The target is a polyketide cyclase from Devosiaceae.

Target sequence: MFPSRTISLVIERPCAEVYAFLADPRTLAQWTEGLLHEPLIALDTWTWTTAHDGQPVVIHFTPPNQHGVLDIRLDLVDLIERHYRVRVFTNGTATELCCTVLQSAGEDDAHFASECEWLRTDLKLLKTFLEARSV

Starting minibinder sequence: SPEAERILARMKEVRAEVRAILARNKQSPAGIILRFAEALAAQGRTEANLEELNRFLNEHAYDTPEDARRVLELKAEYEELRARYDAL

Backbone model:
């Protein structure tokens, strides 16, 4: 058994709007470019690459589906596979977003804790970004 | 189990060696990704595949052929260790 973290938050936008935004890899690249130094480059529709934190990264997106599944998987050269298990669903007129990550085999505790804090920060920025938008 | 502990300890060592190679590497990852995109554009392409990216990284992303080869060896060992761990 490996340690896990789940972060949940409410986004004050309709679920269909939140899902459509997050399901489009091009949209994610646009808002995350402020947090990344380089643009995303497509390998195919759902597989992208960029440079981040001193290394190449391959990003795998989940194709559109009817279940609110928005998983994102990162492959890093330093041998960590990070899988963001993301779900969105309706909460009244808003959206509940849940994201779970597991510590990888061979990953240091301090590295995992740092990644969880970064994830929490990124999700708060996403909420602010989406709530500030006109759709 | 003692076997699980040995596997995880070796995985940590393997990862630490990869991170040491990355830390001393003078090649800019951003520059490498940009050059990959430029090579595609020169062929009139905007998409590639993972195998093409991996080959490009192996040929261009490290200071020496020895570092590139060592990273490939360490990745292969890590994948074997992970498979052994998962089978326990």
């Amino acid at each position: 058994m490996f340690p896990s973290r789940t972060i949940s938050l409410v986004i004050e936008r309709p679920c269909a709007e939140v899902y459509a935004f997050l399901a489009d890899p091009r949209t994610l690249a646009q808002w995350t470019e402020g947090l990344l130094h380089e643009p995303l480059i497509a390998l195919d529709t759902w597989t992208w690459t960029t440079a981040h934190d001193g290394q190449p990264v391959v990003i795998h997106f989940t194709p559109p589906n009817q279940h609110g599944v928005l998983d994102i998987r990162l492959d890093l050269v330093d041998l960590i596979e990070r899988h963001y298990r993301v779900r969105v669903f309706t909460n009244g007129t808003a959206t509940e977003l849940c994201c779970t990550v597991l510590q990888s085999a061979g990953e240091d505790d301090a590295h995992f804790a740092s990644e969880c804090e970064w994830l929490r920060t990124d999700l708060k920025l996403l909420k602010t970004f989406l709530e500030a938008r006109s759709v | 189990s003692p076997e699980a502990e040995r596997i995880l300890a070796r995985m940590k060592e393997v990862r630490a060696e990869v991170r040491a190679i990355l830390a001393r590497n003078k090649q800019s990852p951003a520059g490498i990704i940009l050059r990959f995109a430029e090579a595609l554009a020169a062929q009139g392409r905007t998409e590639a595949n993972l195998e093409e990216l991996n080959r490009f990284l192996n040929e261009h992303a490290y200071d020496t052929p020895e570092d590139a080869r060592r990273v490939l060896e360490l990745k292969a060992e890590y994948e074997e260790l992970r498979a052994r761990y998962d089978a326990l």

All structures and effects on binding described here are computed, and none has been measured in an experiment.

Q: What do Met11His, in the binder's first helix, and Thr46Phe, in a loop, do together?

A: Predicted binding is greatly reduced. In the parent, the best design so far, Met11 rests on target Ala105 and Thr46 grazes target Ala42. The variant cannot be placed reliably on the target, and neither substitution can be blamed alone.

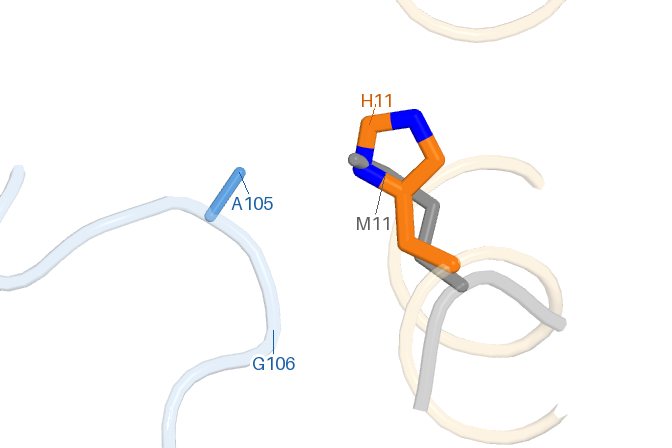
Met11His beside target Ala105 and Gly106, with the old side chain gray, the new one orange and target residues blue. Each close-up shows one of several predicted models, with close polar atoms joined by dashes; a bond that most other predictions lack is treated as absent in the text.

Q: How does Ile33Ser in helix 2 fare?

A: It comes out behind in the prediction. Isoleucine lies against target Ile41 and Thr50. Serine keeps Thr50 and hydrogen bonds to target Glu38 but loses Ile41, suggesting that the polar gains do not repay the lost hydrophobic contact.

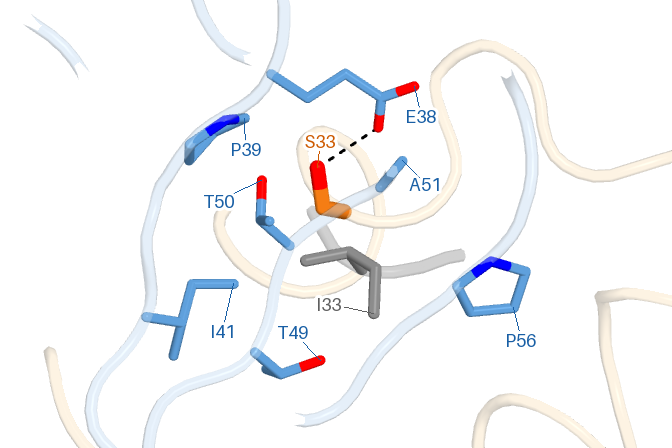
Ile33Ser among target residues including Glu38, Ile41 and Thr50.

Q: What about Ala30Arg in a loop with Phe36Tyr in helix 2?

A: The modelled interaction gets weaker. Arg30 forms a salt bridge with target Glu38, which alanine only brushed, while the ring at 36 trades a faint contact with target Leu43 for one with Ile41. Binder Arg15 stops packing against target Asp78, but the contacts offer no clear explanation.

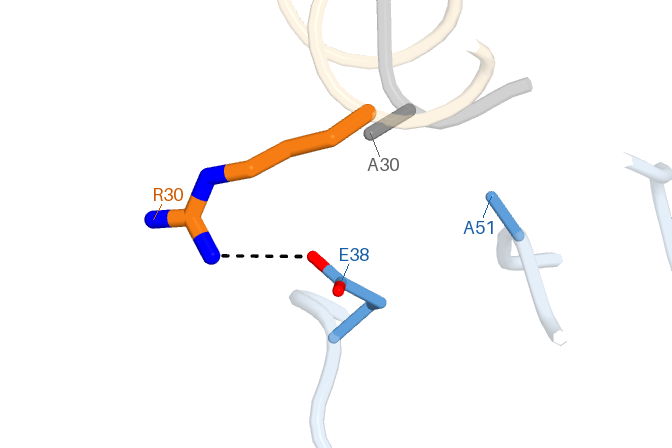
Ala30Arg with target Glu38 and Ala51.

Q: What follows from Ala37Leu in helix 2?

A: Predicted affinity falls sharply. Alanine sits against target Ile41, whereas the leucine variant has no dependable bound arrangement. The larger side chain may crowd a closely fitting spot.

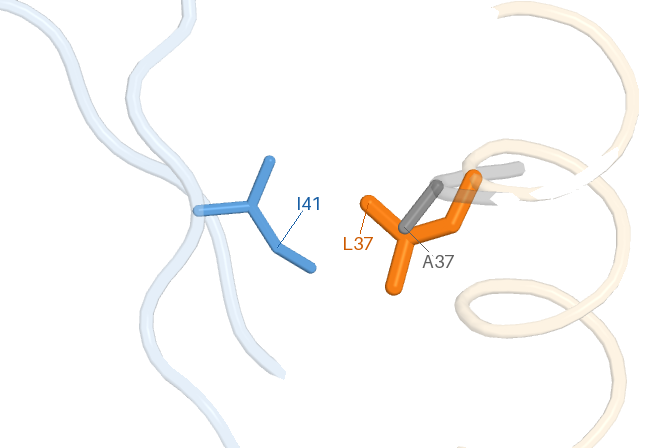
Ala37Leu next to target Ile41.

Q: How does Tyr85Phe in helix 4 compare with the parent?

A: It is predicted to be deleterious. Tyrosine leans on target Phe2, but without its hydroxyl the ring has no lasting target contact. Binder Arg15 also loses its salt bridge, hydrogen bond and packing with target Asp78, so part of the cost may arise there.

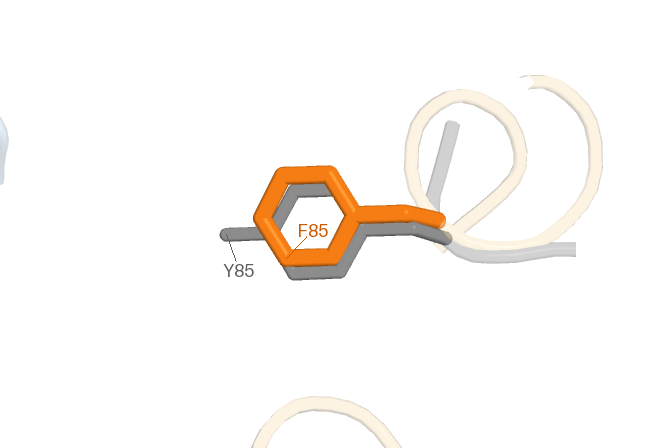
Tyr85Phe, with the parent laid onto the new pose and no target residue near enough to draw.

Q: What does Ala48Glu do in the loop before helix 3?

A: The variant comes out far behind in the prediction. Ala48 makes a backbone-to-backbone hydrogen bond with target Leu43; with glutamate, the binder's placement becomes uncertain. A long, charged side chain may be hard to accommodate where the backbones meet.

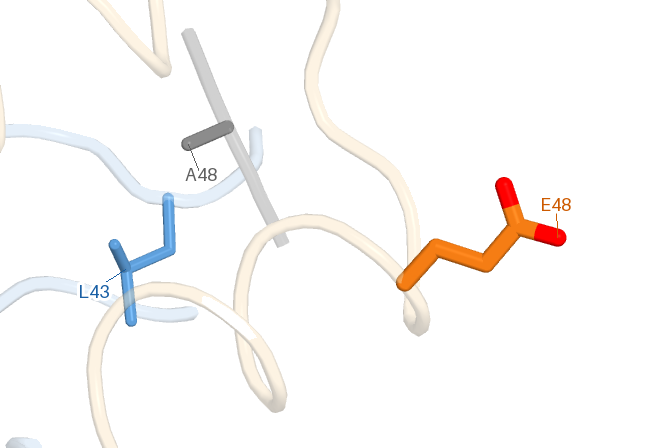
Ala48Glu near target Leu43, with the variant laid onto the parent's pose.

Q: What is the effect of Tyr78Met in helix 4?

A: Predicted binding is improved, and this variant becomes the parent. Methionine keeps the contact with target Leu79 but gives up tyrosine's hydrogen bond to the backbone of target Ala105. Its flexible, nonpolar chain may fit the leucine better, although no new contact accounts for the gain.

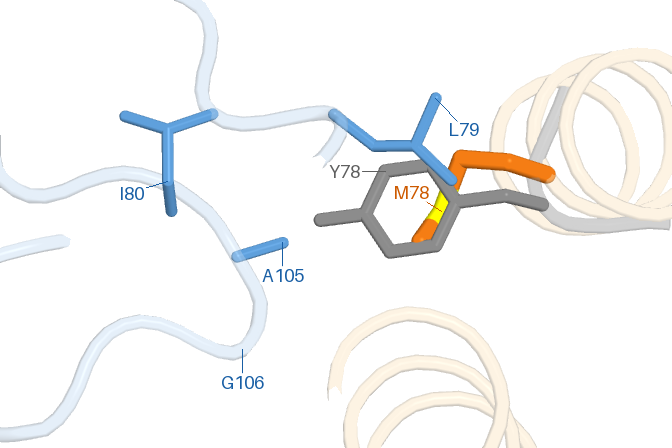
Tyr78Met with target Leu79, Ile80, Ala105 and Gly106.

Q: And Arg82Ala, further along that helix?

A: It is predicted to be neutral, so the parent keeps arginine. Its hydrogen bond to the backbone of target Leu79 disappears with alanine, but binder Arg15 picks up a bond to that same residue, which may compensate.

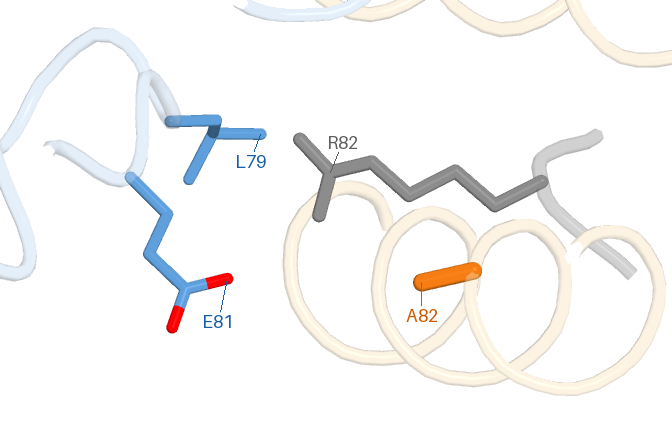
Arg82Ala beside target Leu79 and Glu81.

Q: How does the loop substitution Ala61Met fare?

A: Predicted affinity rises, and Met61 is carried forward. Alanine has no consistent contact with the target, while methionine reaches target Pro56. Covering more of that nonpolar ring is a likely source of the gain.

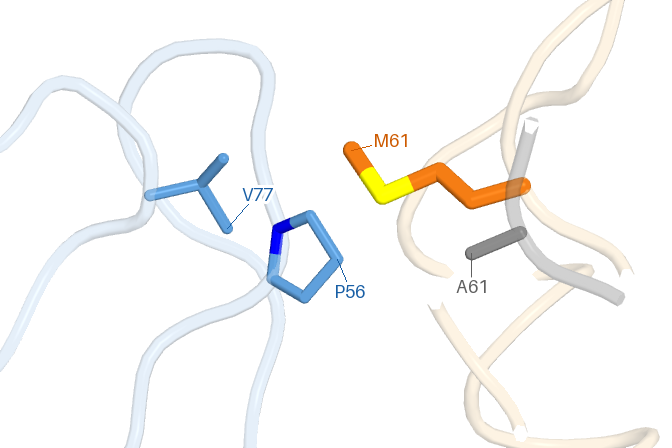
Ala61Met with target Pro56 and Val77.

Q: What happens when Arg19Glu in helix 1 accompanies Arg82Lys?

A: Predicted binding is reduced. Arg19 forms salt bridges with target Asp53 and Asp78, whereas glutamate puts a negative charge near Asp78. Lys82 retains a salt bridge to target Glu81 but loses the hydrogen bond to target Leu79. Repulsion is a plausible cause, though this trial does not isolate it.

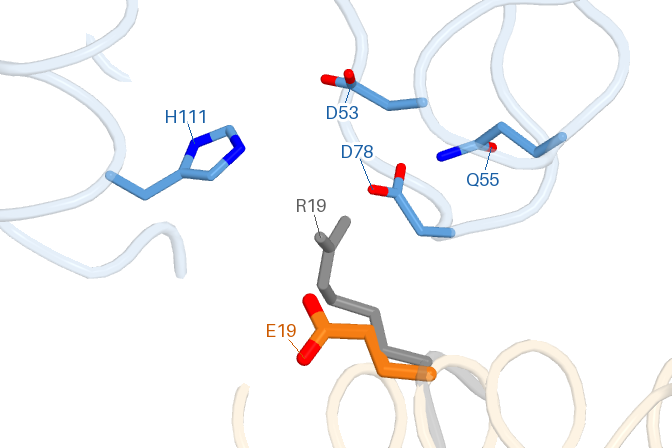
Arg19Glu with target Asp53, Gln55, Asp78 and His111.

Q: What about Arg15Glu in helix 1 with Leu53Ala in helix 3?

A: The modelled interaction gets much weaker. Arg15 pairs with target Asp78 and Asp108 and hydrogen bonds to target His111; glutamate forfeits these links and brings like charge toward Asp78. Ala53 still meets target Leu43 but no longer reaches Thr49. Both repulsion and lost packing could contribute.

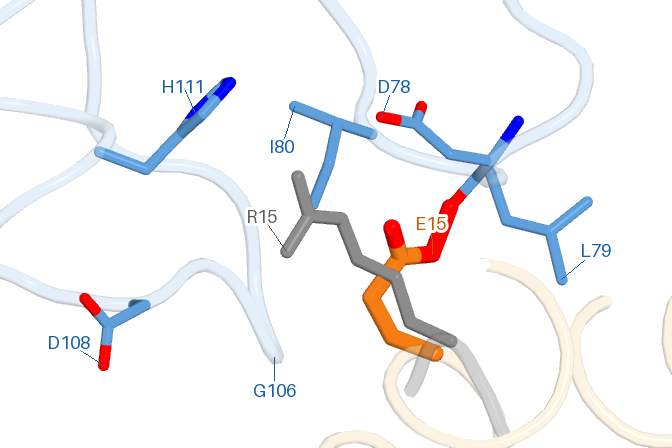
Arg15Glu among target residues including Asp78, Ile80, Asp108 and His111.

Q: How do Lys75Phe and Met78Leu, both in helix 4, compare with the parent?

A: The pair comes out behind in the prediction. Both positions touch target Leu79 before and after, so their own contacts explain little. Binder Val18 loses target Val77 and Asp78 while helix 2 gains contacts, hinting that the binder settles differently.

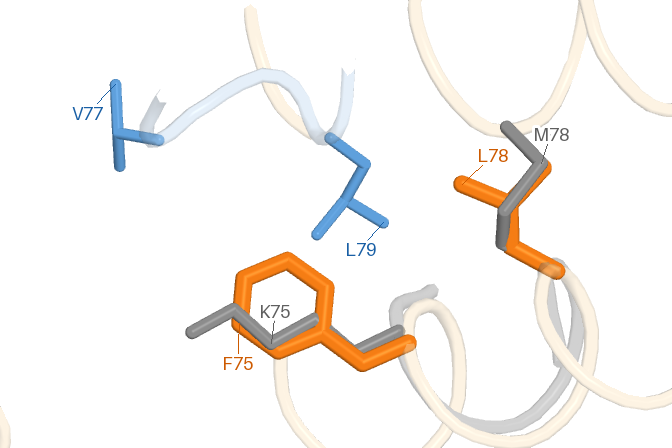
Lys75Phe and Met78Leu by target Val77 and Leu79.

Q: What does Ala48Leu do alongside Leu50Lys in helix 3?

A: The combination is predicted to be strongly deleterious. Position 48 loses its backbone hydrogen bond to target Leu43 and only skims the surface. Lys50 keeps leucine's contact with target Val58 and adds a salt bridge to target Asp75. Taken with Ala48Glu, this suggests that 48 should stay small, though Lys50 may share the blame.

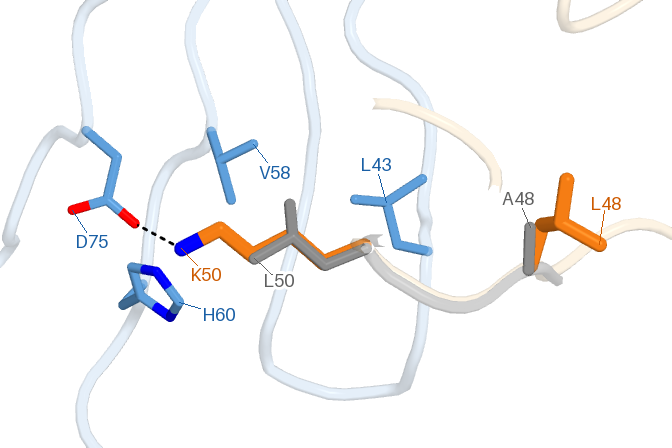
Leu50Lys and Ala48Leu with target Leu43, Val58, His60 and Asp75.

Q: What follows from Lys12Ala in helix 1?

A: Predicted binding is essentially unchanged, and the parent stays. Lysine lies against target Gly106, a contact alanine lacks. It may be worth little, or new contacts between binder Arg15 and target Leu79 may offset the loss.

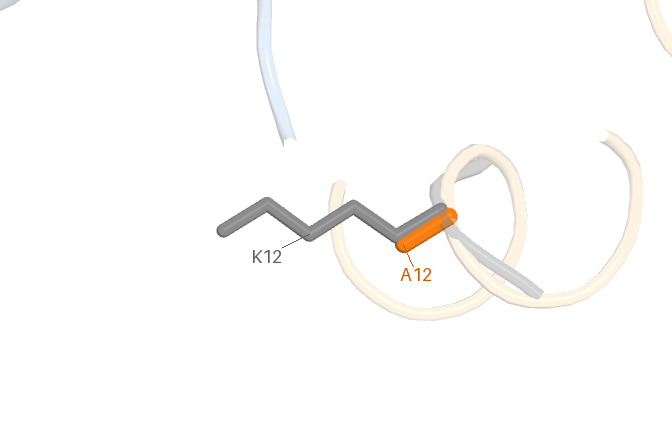
Lys12Ala, with the parent laid onto the new pose and no target residue within drawing range.

Q: How do Pro29Gln, at the end of helix 1, and the loop substitution Asn49Thr fare?

A: The modelled interaction gets stronger, and both pass into the parent. Proline rests on target Gly54 and Gln55, whereas glutamine's amide can hydrogen bond, and Gln29 does so with Gln55. Thr49 lightly touches target Leu43, where asparagine had no regular partner. Binder Ile32, Phe36 and Ala37 also gain contacts with target Pro56, Ile41 and Pro39, respectively. Helix 2 may sit more snugly, but neither substitution can take sole credit.

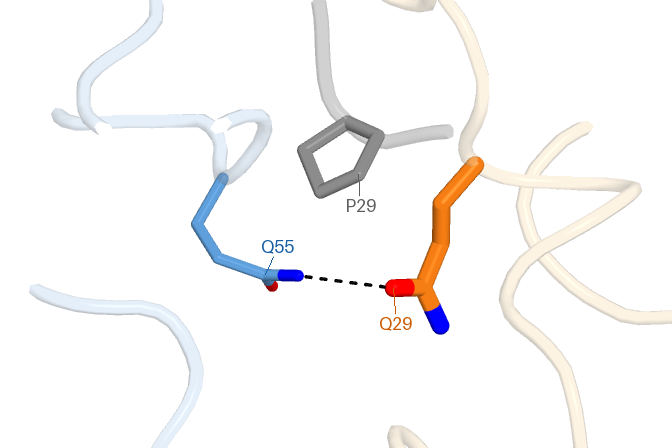
Pro29Gln beside target Gln55, with the previous parent laid onto the new pose.

Q: What happens when Leu34Asp joins Ala37Leu in helix 2?

A: Predicted affinity falls. Leu34 and Ala37 both nestle against target Pro39; aspartate hardly reaches it, and Leu37 retains only target Ile41. Neighbouring binder residues Ile33 and Phe36 lose contacts too. This fits the earlier Ala37Leu result, though charge beside the nonpolar proline may also cost something.

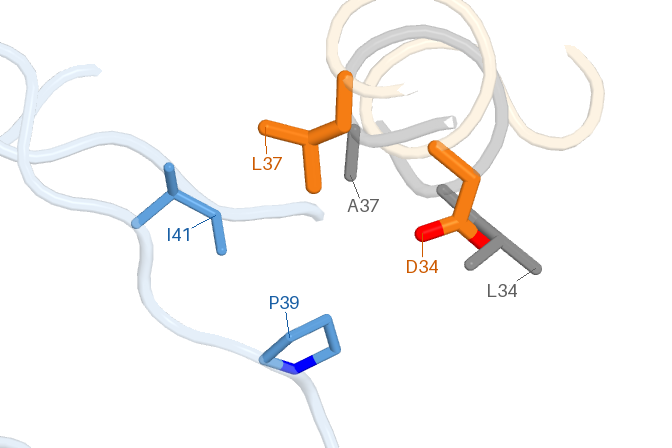
Ala37Leu and Leu34Asp with target Pro39 and Ile41.

Q: What about the loop substitution Glu47Pro with Met78His?

A: Together they are predicted to be deleterious. Glu47 sits against target Ala42, which proline merely grazes, while His78 still contacts target Leu79. Binder Gln29 loses its hydrogen bond to target Gln55. A stiffened loop or a more polar partner for Leu79 could be responsible.

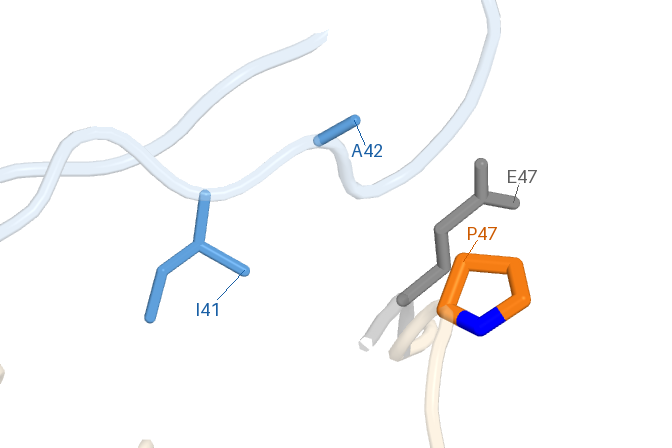
Glu47Pro near target Ile41 and Ala42.

Q: What is the effect of Lys12Glu?

A: Predicted affinity holds about level, and lysine is retained. Glutamate loses the contact with target Gly106 and just brushes Ala105, while binder Leu8 and Met11 lose their packing on that target loop. As with alanine, position 12 appears tolerant.

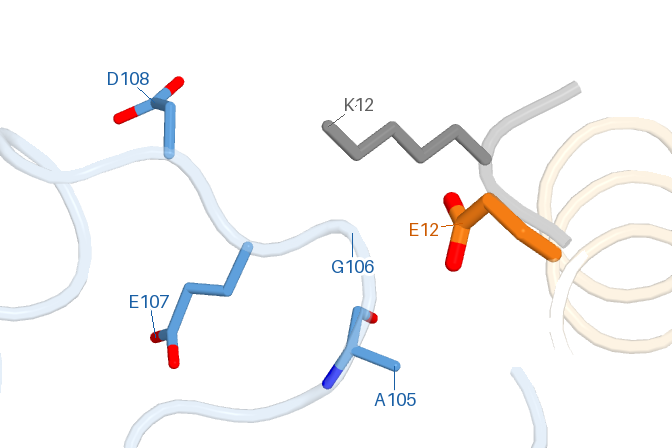
Lys12Glu with target Ala105, Gly106, Glu107 and Asp108.

The best design overall carries Pro29Gln, Asn49Thr, Ala61Met and Tyr78Met, and comes out far ahead of the start in the prediction, with a confidently modelled interface.

Its sequence: SPEAERILARMKEVRAEVRAILARNKQSQAGIILRFAEALAAQGRTEATLEELNRFLNEHMYDTPEDARRVLELKAEMEELRARYDAL

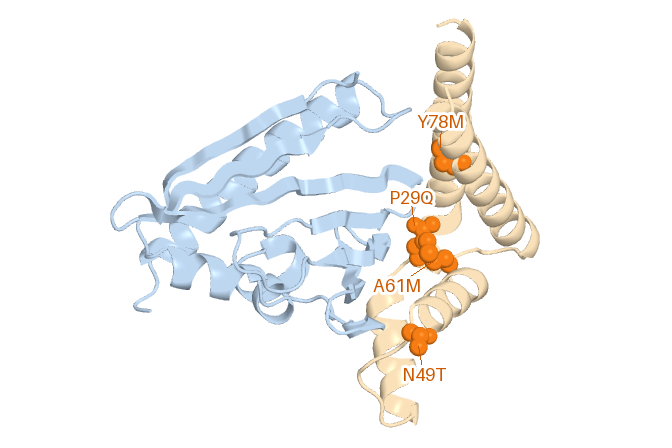
The whole final complex, with the target pale blue, the binder pale orange and side chains that differ from the start as orange spheres.

Against this target, the predictions favor nonpolar packing bordered by positive charge. Binder Arg15 and Arg19 pair with target Asp78. Methionine suits binder position 78, against target Leu79, and position 61, against target Pro56. Helix 2 covers target Pro39 and Ile41 with hydrophobic Ile33 and Leu34 and a small Ala37. Binder Ala48 bonds backbone to backbone with the target strand, at Ala42 in the best design, while binder Leu50 and Leu53 cover target Leu43. Tyrosine is preferred to phenylalanine at binder position 85, and Gln29 with Thr49 is favored as a pair.

Binder positions 12 and 82 each accept alanine with little predicted change. The predictions argue against serine at 33, against bulk at 37 or 48 and, on evidence from paired substitutions only, against acidic residues at 15, 19 or 34. An added salt bridge or hydrogen bond does not by itself ensure better predicted binding.